The target was a transcriptional regulator of the BadM/Rrf2 family from Spirochaetota, possibly just one domain of the full protein. Its binding site spanned the end of a helix, short strands and several loops, one of them rich in glycine. The binder was a nanobody, numbered here sequentially along its chain rather than by an antibody scheme. All structures, and all judgments of whether binding rose, fell or held, were computed rather than measured.

Target sequence: MDRIVAVSDTVNAGIHALALAEANGGSISAREAAERLQVSPSYLAKIMQKLAIKGLLTPTRGLGGGYALTKPAEQISCLEVLTLLEGDLPRRECLFAKAVCRTGTCALRTFCADTEKRLRTALETITVAAVARSF

Starting nanobody: EVQLVESGGGLVQAGGSLGLSCSASGLTFSDYIMGWYRQAPGKQREFVARIYIKGATNYADTVKGRFTISRDNAKNTVYLQMNSLKPEDTAVYYCSSKNGGEPTYWGQGTLVTVSS

Structure prediction before any mutation:
């Protein structure tokens, strides 16, 4: 079931894993992060691995494993995390996955475009460091 | 056994400069985030500076523009260059290292005294 304006569970978990790493001195194990976030360790490990492939984390080879931030969380926007995990925000001109209006133009088009713009602006402004201050 | 050993502390006049270093042994240094913390008498230990594995840096607001953290992975050493020192910078300075799920390792500290 698609939400109209929603950050996916994957993006939400990624943002919070990065925030936990910052709060934990810049690095954290996937197991510890999964315990703190109350999510499956295997689920979070996949997300953290993807963030490492995308350059926000680097895997550590030491005892206990884990991941380290590659830069300060203040330099990571929530939009950057979303984009790296799932690509750019979809440009929706309609609330449905396919346009349902016969003319190809929906009366809700301006609402969808404005909502996407507002979400993008908010996510660009909110840093992972701001999220980390909640821990 | 991980060991972090700070050096370079001492007495310096306000407005002066001082360089600290921290030698690390017992770890694969390039895999660790390195940092400096400080503790003034009667106060809690506070963050000063951090250098990430890929070389990015972060500083406490109170030291931005005056302090510079750097690392030399070939020498297993992290540095803190402290310029424009103030009496408020007087503290014991601790080196730290962090890697994933490992506990934070700490040095024994080096005293910096800034006289007015």
């Amino acid at each position: 079931m698609d939400r109209i304006v929603a950050v996916s569970d994957t993006v939400n978990a990624g943002i919070h894993a990065l925030a936990l790493a910052e709060a934990n001195g810049g690095s954290i194990s996937a197991r510890e992060a999964a315990e703190r976030l109350q999510v499956s360790p295997s689920y979070l490990a996949k997300i953290m691995q993807k963030l490492a492939i995308k350059g926000l984390l680097t895997p550590t080879r030491g005892l206990g494993g884990g991941y380290a931030l590659t830069k300060p969380a203040e330099q990571i926007s929530c939009l950057e995390v979303l984009t790296l995990l799932e690509g750019d925000l979809p440009r929706r001109e309609c609330l449905f996955a396919k346009a349902v209006c016969r003319t190809g133009t929906c009366a809700l088009r301006t609402f969808c475009a404005d909502t996407e713009k507002r979400l993008r602006t908010a996510l660009e402004t909110i840093t992972v460091a701001a999220v980390a201050r909640s821990f | 056994e991980v060991q972090l050993v700070e050096s370079g502390g001492g007495l310096v006049q306000a407005g002066g400069s001082l360089g600290l270093s921290c030698s690390a042994s017992g770890l694969t240094f390039s895999d660790y985030i390195m940092g400096w913390y400080r503790q003034a008498p009667g106060k809690q230990r506070e963050f000063v500076a951090r250098i990430y594995i890929k070389g990015a840096t972060n500083y406490a607001d109170t030291v931005k523009g005056r302090f510079t953290i750097s690392r030399d992975n070939a020498k297993n050493t992290v540095y803190l260059q402290m310029n424009s020192l103030k009496p408020e910078d007087t503290a014991v300075y601790y080196c730290s290292s962090k890697n994933g799920g490992e506990p934070t390792y700490w040095g024994q500290g080096t005293l910096v005294t800034v006289s007015s």

The first step put histidine in place of the binder's Lys98, in CDR3, and association with the target seemed in the model to deteriorate. The lysine had only grazed target Asn24, Gly25 and Ser27, yet the variant could not be placed reliably on the target. Such light contacts did not explain the loss, and the starting design was kept.

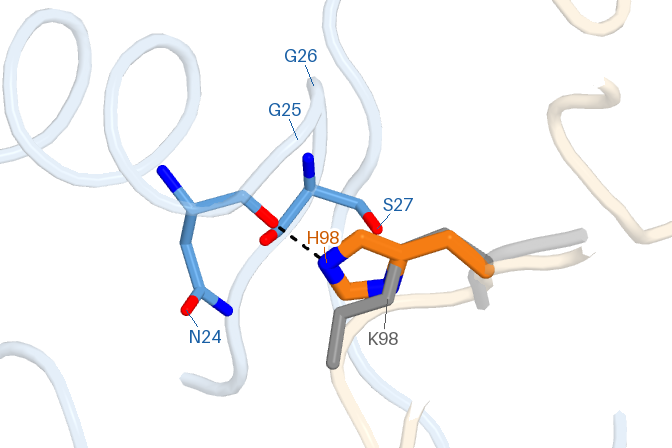
Histidine in place of binder Lys98 near target Asn24, Gly25 and Ser27, with the old side chain gray, the new one orange and target residues blue. Here and below, any dashes link polar atoms that lie close in one sampled model; the description keeps to bonds found in a majority of the models.

Predicted affinity with glutamate in place of the binder's Ala56 turned out lower. This CDR2 alanine had rested against target Lys71. An acid beside a lysine might look attractive, but no trustworthy binding arrangement emerged. A salt bridge requires suitable geometry as well as opposite charges, and the position may have favored a small, nonpolar group.

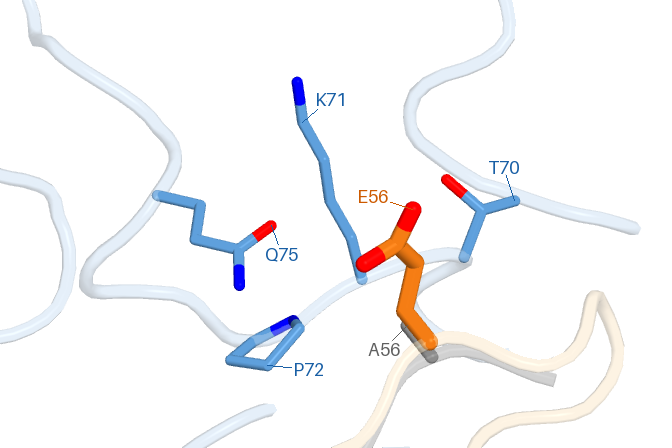
Glutamate in place of binder Ala56, with target Thr70, Lys71, Pro72 and Gln75.

Versus the best design so far, the variant with lysine in place of Asn99, in CDR3, was predicted to bind about equally well. The asparagine had touched and hydrogen-bonded to target Thr60. Lysine kept the packing but bonded to the backbone of target Arg61 instead. Elsewhere, binder Lys54 met target Thr58, and binder Gly101 gained a backbone hydrogen bond with target Gly64. The exchange apparently came out even, and Asn99 stayed.

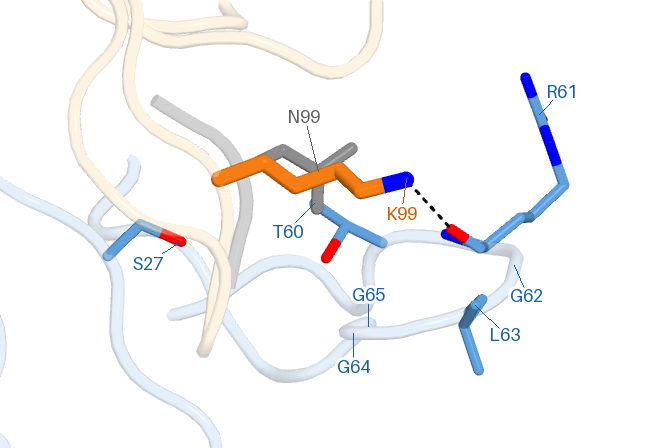
Lysine in place of binder Asn99, with target Ser27 and the loop from Thr60 to Gly65.

Glycine in place of the same Asn99 hurt predicted binding, and the model found no convincing fit. Asparagine and lysine could both lie against target Thr60, whereas glycine had no side chain to offer. Its extra flexibility may also have made CDR3 more costly to order on binding.

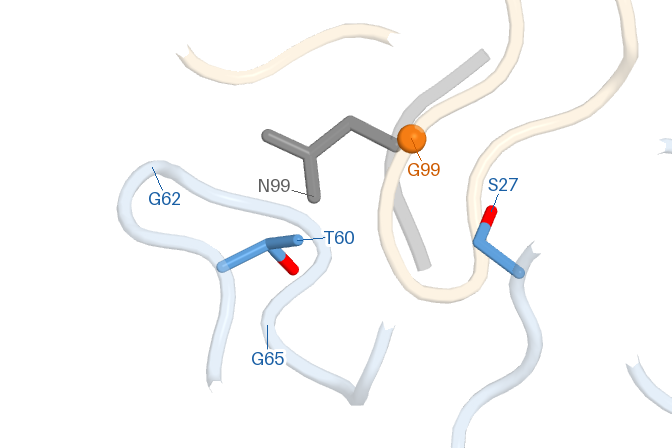
Glycine in place of binder Asn99, with target Ser27, Thr60, Gly62 and Gly65.

For isoleucine in place of the binder's Tyr52, the computed verdict was reduced binding. This CDR2 tyrosine had hydrogen-bonded to target Glu22 while lying against Leu69, Lys71 and Pro72. The variant's position on the target was uncertain, but isoleucine has neither the hydroxyl nor the broad, flat ring, and either loss could have mattered.

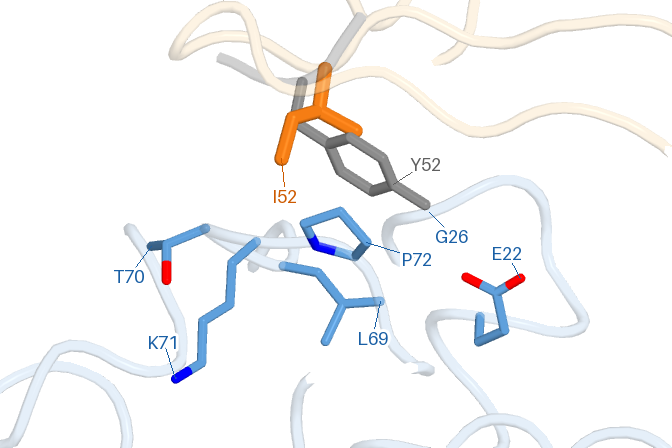
Isoleucine in place of binder Tyr52, with target Glu22, Gly26 and Leu69 to Pro72.

With histidine in place of Glu102, in CDR3, the expected affinity was lower. The glutamate had packed against target Leu63 and hydrogen-bonded to its backbone. A carboxylate is a good acceptor for a backbone amide, and histidine's shorter, stiffer side chain may have been unable to stand in. No dependable model of the complex was obtained.

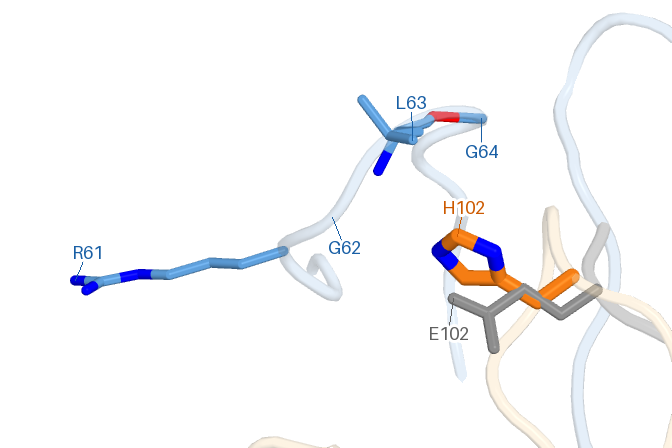
Histidine in place of binder Glu102, with target Arg61, Gly62, Leu63 and Gly64.

With proline in place of Asp31, in CDR1, the modelled association seemed to weaken, and the binder lacked a well-defined placement. The aspartate had formed a salt bridge with target Arg61. Proline removed that charge and also restricts the backbone, so this step could not separate the lost pairing from a change in loop shape.

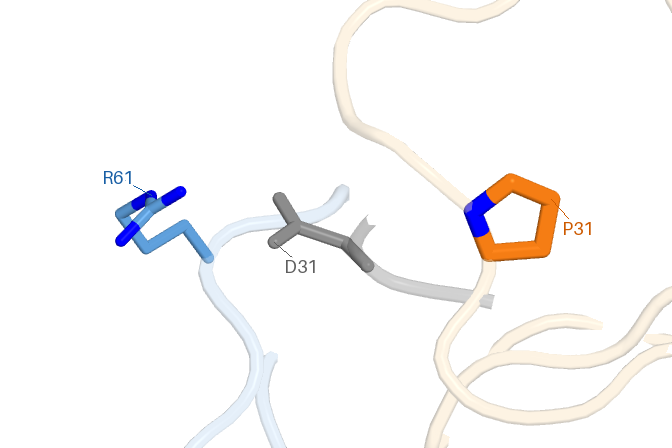
Proline in place of binder Asp31, laid onto the earlier design's pose beside target Arg61.

Computed affinity with serine in place of the binder's Ala56 came out lower, with no reliable complex to inspect. Serine is barely larger than alanine, so bulk alone was unlikely to explain both results here. Serine and glutamate are both polar, suggesting that the contact with target Lys71 suited a plain methyl group. Lysine's long hydrocarbon stem can serve as a nonpolar surface. The starting design remained the best so far.

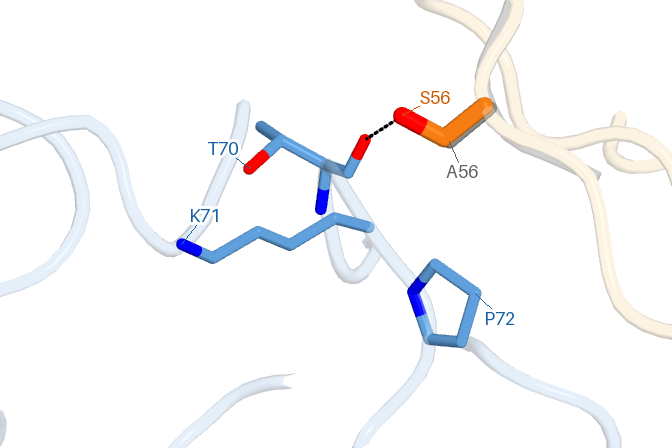
Serine in place of binder Ala56, with target Thr70, Lys71 and Pro72.

Against that design, the variant with alanine in place of Gly101, in CDR3, was predicted to be the stronger binder. The glycine had made a backbone-to-backbone hydrogen bond with target Gly65, whereas alanine nestled against target Gly62. Its neighbors adjusted too. Binder Lys98 bonded to the backbone of target Asn24, and binder Gly100 paired backbones with target Ser29. Binder Asn99 traded its earlier hydrogen bond to target Thr60 for one made through its own backbone. The added methyl may have steadied CDR3 in a shape that suited the target, and Ala101 was carried forward.

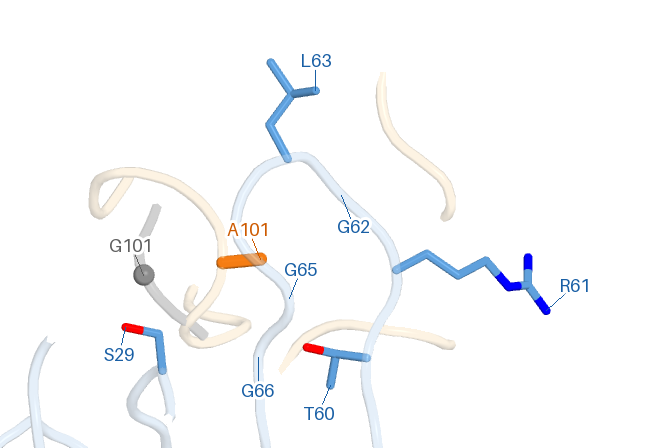
Alanine in place of binder Gly101, with target Ser29, Thr60 to Leu63, Gly65 and Gly66.

Lysine in place of Asn58, in CDR2, helped predicted binding greatly. The asparagine had simply touched target Pro72. Lysine preserved that contact, lay along target Glu74 and formed salt bridges with both Glu22 and Glu74, while binder Lys98 lost its packing against target Asn24. A long, positive side chain could reach acidic groups that the short, neutral amide had left unused, which probably accounted for the gain. The design with Lys58 and Ala101 became the best so far.

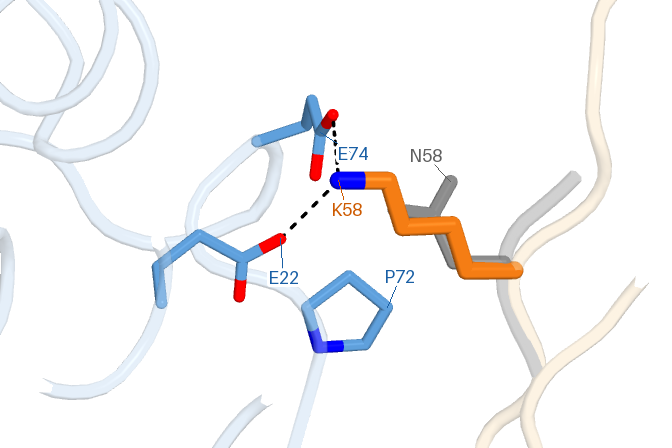
Lysine in place of binder Asn58, with target Glu22, Pro72 and Glu74.

For leucine in place of the binder's Lys98, the prediction was essentially no change in binding. Leucine still lay against target Gly25 but gave up lysine's hydrogen bond to the backbone of target Asn24. Neither that bond nor the positive charge appeared essential in this setting. With no gain, the substitution was not adopted.

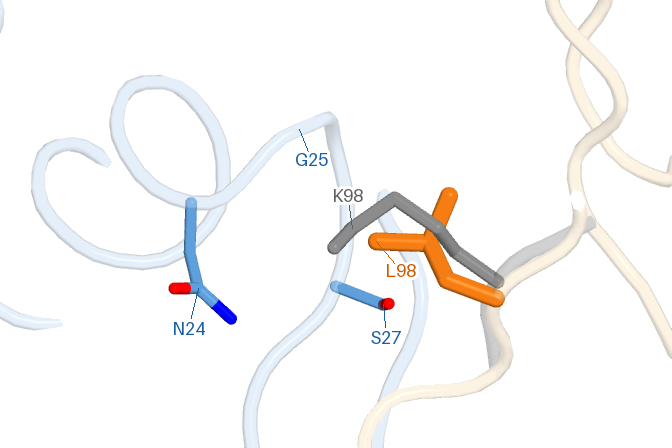
Leucine in place of binder Lys98, with target Asn24, Gly25 and Ser27.

With leucine in place of Lys54, in CDR2, the expected affinity was much lower, and no credible bound arrangement was found. The lysine had only rested against target Thr70, which did little to explain so large a drop. Its charge or its flexible, unbranched shape may have mattered, a reminder that a modest contact does not make a residue safe to replace.

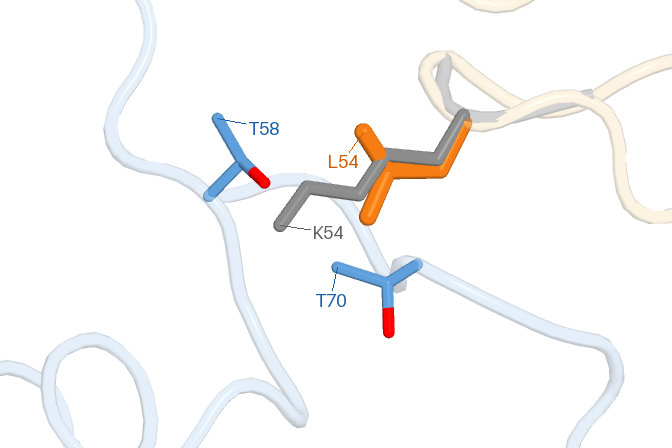
Leucine in place of binder Lys54, laid onto the earlier design's pose near target Thr58 and Thr70.

With tryptophan in place of the binder's Ala101, the modelled association seemed to deteriorate sharply. In the best design so far, alanine sat against target Gly62 and Gly65, but tryptophan lay against Leu63 and Gly64 instead. Binder Lys98 exchanged its hydrogen bond to the backbone of target Asn24 for simple packing, and binder Asn99 lost a bond it had been making to the backbone of target Arg61. The spot apparently had room for a methyl, while a large ring disturbed the surrounding loop. Ala101 was retained.

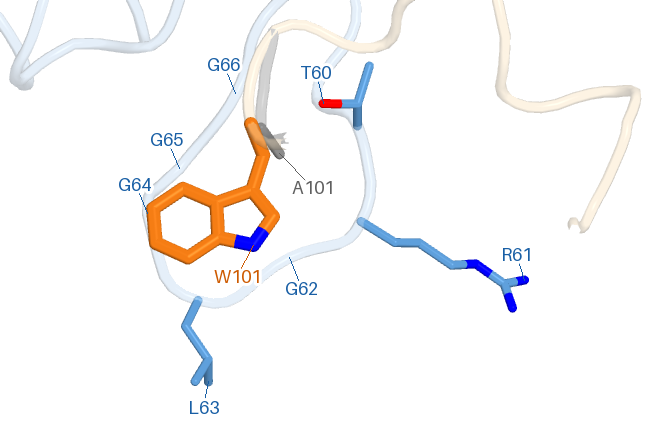
Tryptophan in place of binder Ala101, with the target loop from Thr60 to Gly66.

Predicted affinity with histidine in place of the binder's Lys98, now alongside Lys58 and Ala101, turned out higher. Like leucine, histidine kept the contact with target Gly25 and lost the bond to the Asn24 backbone. This time, however, binder Asn99 gained a backbone hydrogen bond to target Ser27. The same substitution had lowered predicted binding in the starting design, so its value seemed to depend on context. Ala101 may have reshaped CDR3 to accommodate it, although that effect was not separated from the effect of Lys58. His98 joined the best design so far.

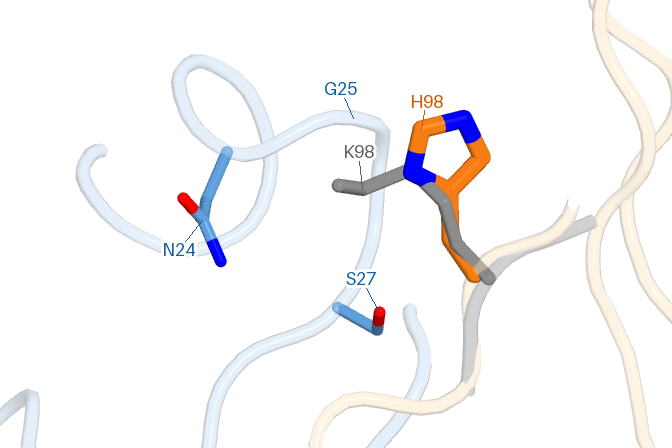
Histidine in place of binder Lys98, with target Asn24, Gly25 and Ser27.

Versus that design, the variant with phenylalanine in place of Tyr52 was predicted to be the weaker binder. The ring still covered target Leu69, Thr70, Lys71 and Pro72, but the hydrogen bond to target Glu22 was gone. Because the two side chains differ only by a hydroxyl, this comparison pointed to that group's importance, consistent with the isoleucine result. Tyr52 stayed.

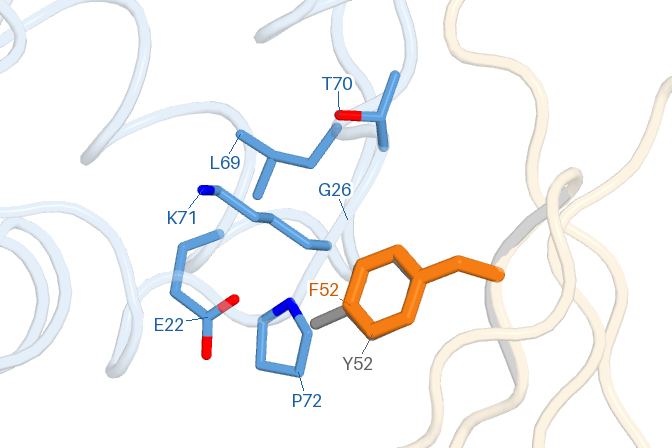
Phenylalanine in place of binder Tyr52, with target Glu22, Gly26 and Leu69 to Pro72.

The best design overall carried Lys58, His98 and Ala101. It was predicted to bind far better than the starting nanobody, with moderate confidence in its modelled interface.

Final nanobody: EVQLVESGGGLVQAGGSLGLSCSASGLTFSDYIMGWYRQAPGKQREFVARIYIKGATKYADTVKGRFTISRDNAKNTVYLQMNSLKPEDTAVYYCSSHNGAEPTYWGQGTLVTVSS

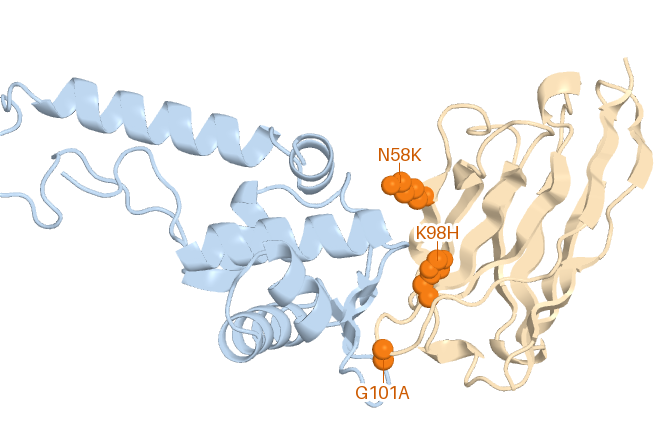
The whole final complex, with the target pale blue, the binder pale orange and the side chains that differ from the start as orange spheres.

On the CDR2 side, the predictions favored positive charge and hydrogen-bond donors facing the target's glutamates. Binder Lys58 paired with target Glu22 and Glu74, and the untested Arg50 also paired with Glu22. Tyr52 supplied a hydroxyl to that same glutamate and a ring against target Leu69 to Pro72. Binder position 56 did best with a small, nonpolar alanine, and position 54 with lysine. In CDR1, an acidic residue at 31 was favored opposite target Arg61, while Ile33, also untested, packed against target Gly26 and Ala68.

In CDR3, the predictions favored a close fit supported by backbone hydrogen bonds, with binder Asn99 and Gly100 engaging target Ser27, Ser29, Thr60 and Arg61. Binder position 99 accepted asparagine or lysine, and 101 preferred alanine against the target's glycine-rich loop. Histidine at 98 was favored only in the design already carrying Lys58 and Ala101. Glutamate was preferred to histidine at 102, though it made no clear contact in the final model. The changes to avoid were bulk at 101, glycine at 99, polar groups at 56, leucine at 54, proline at 31 and loss of the Tyr52 hydroxyl.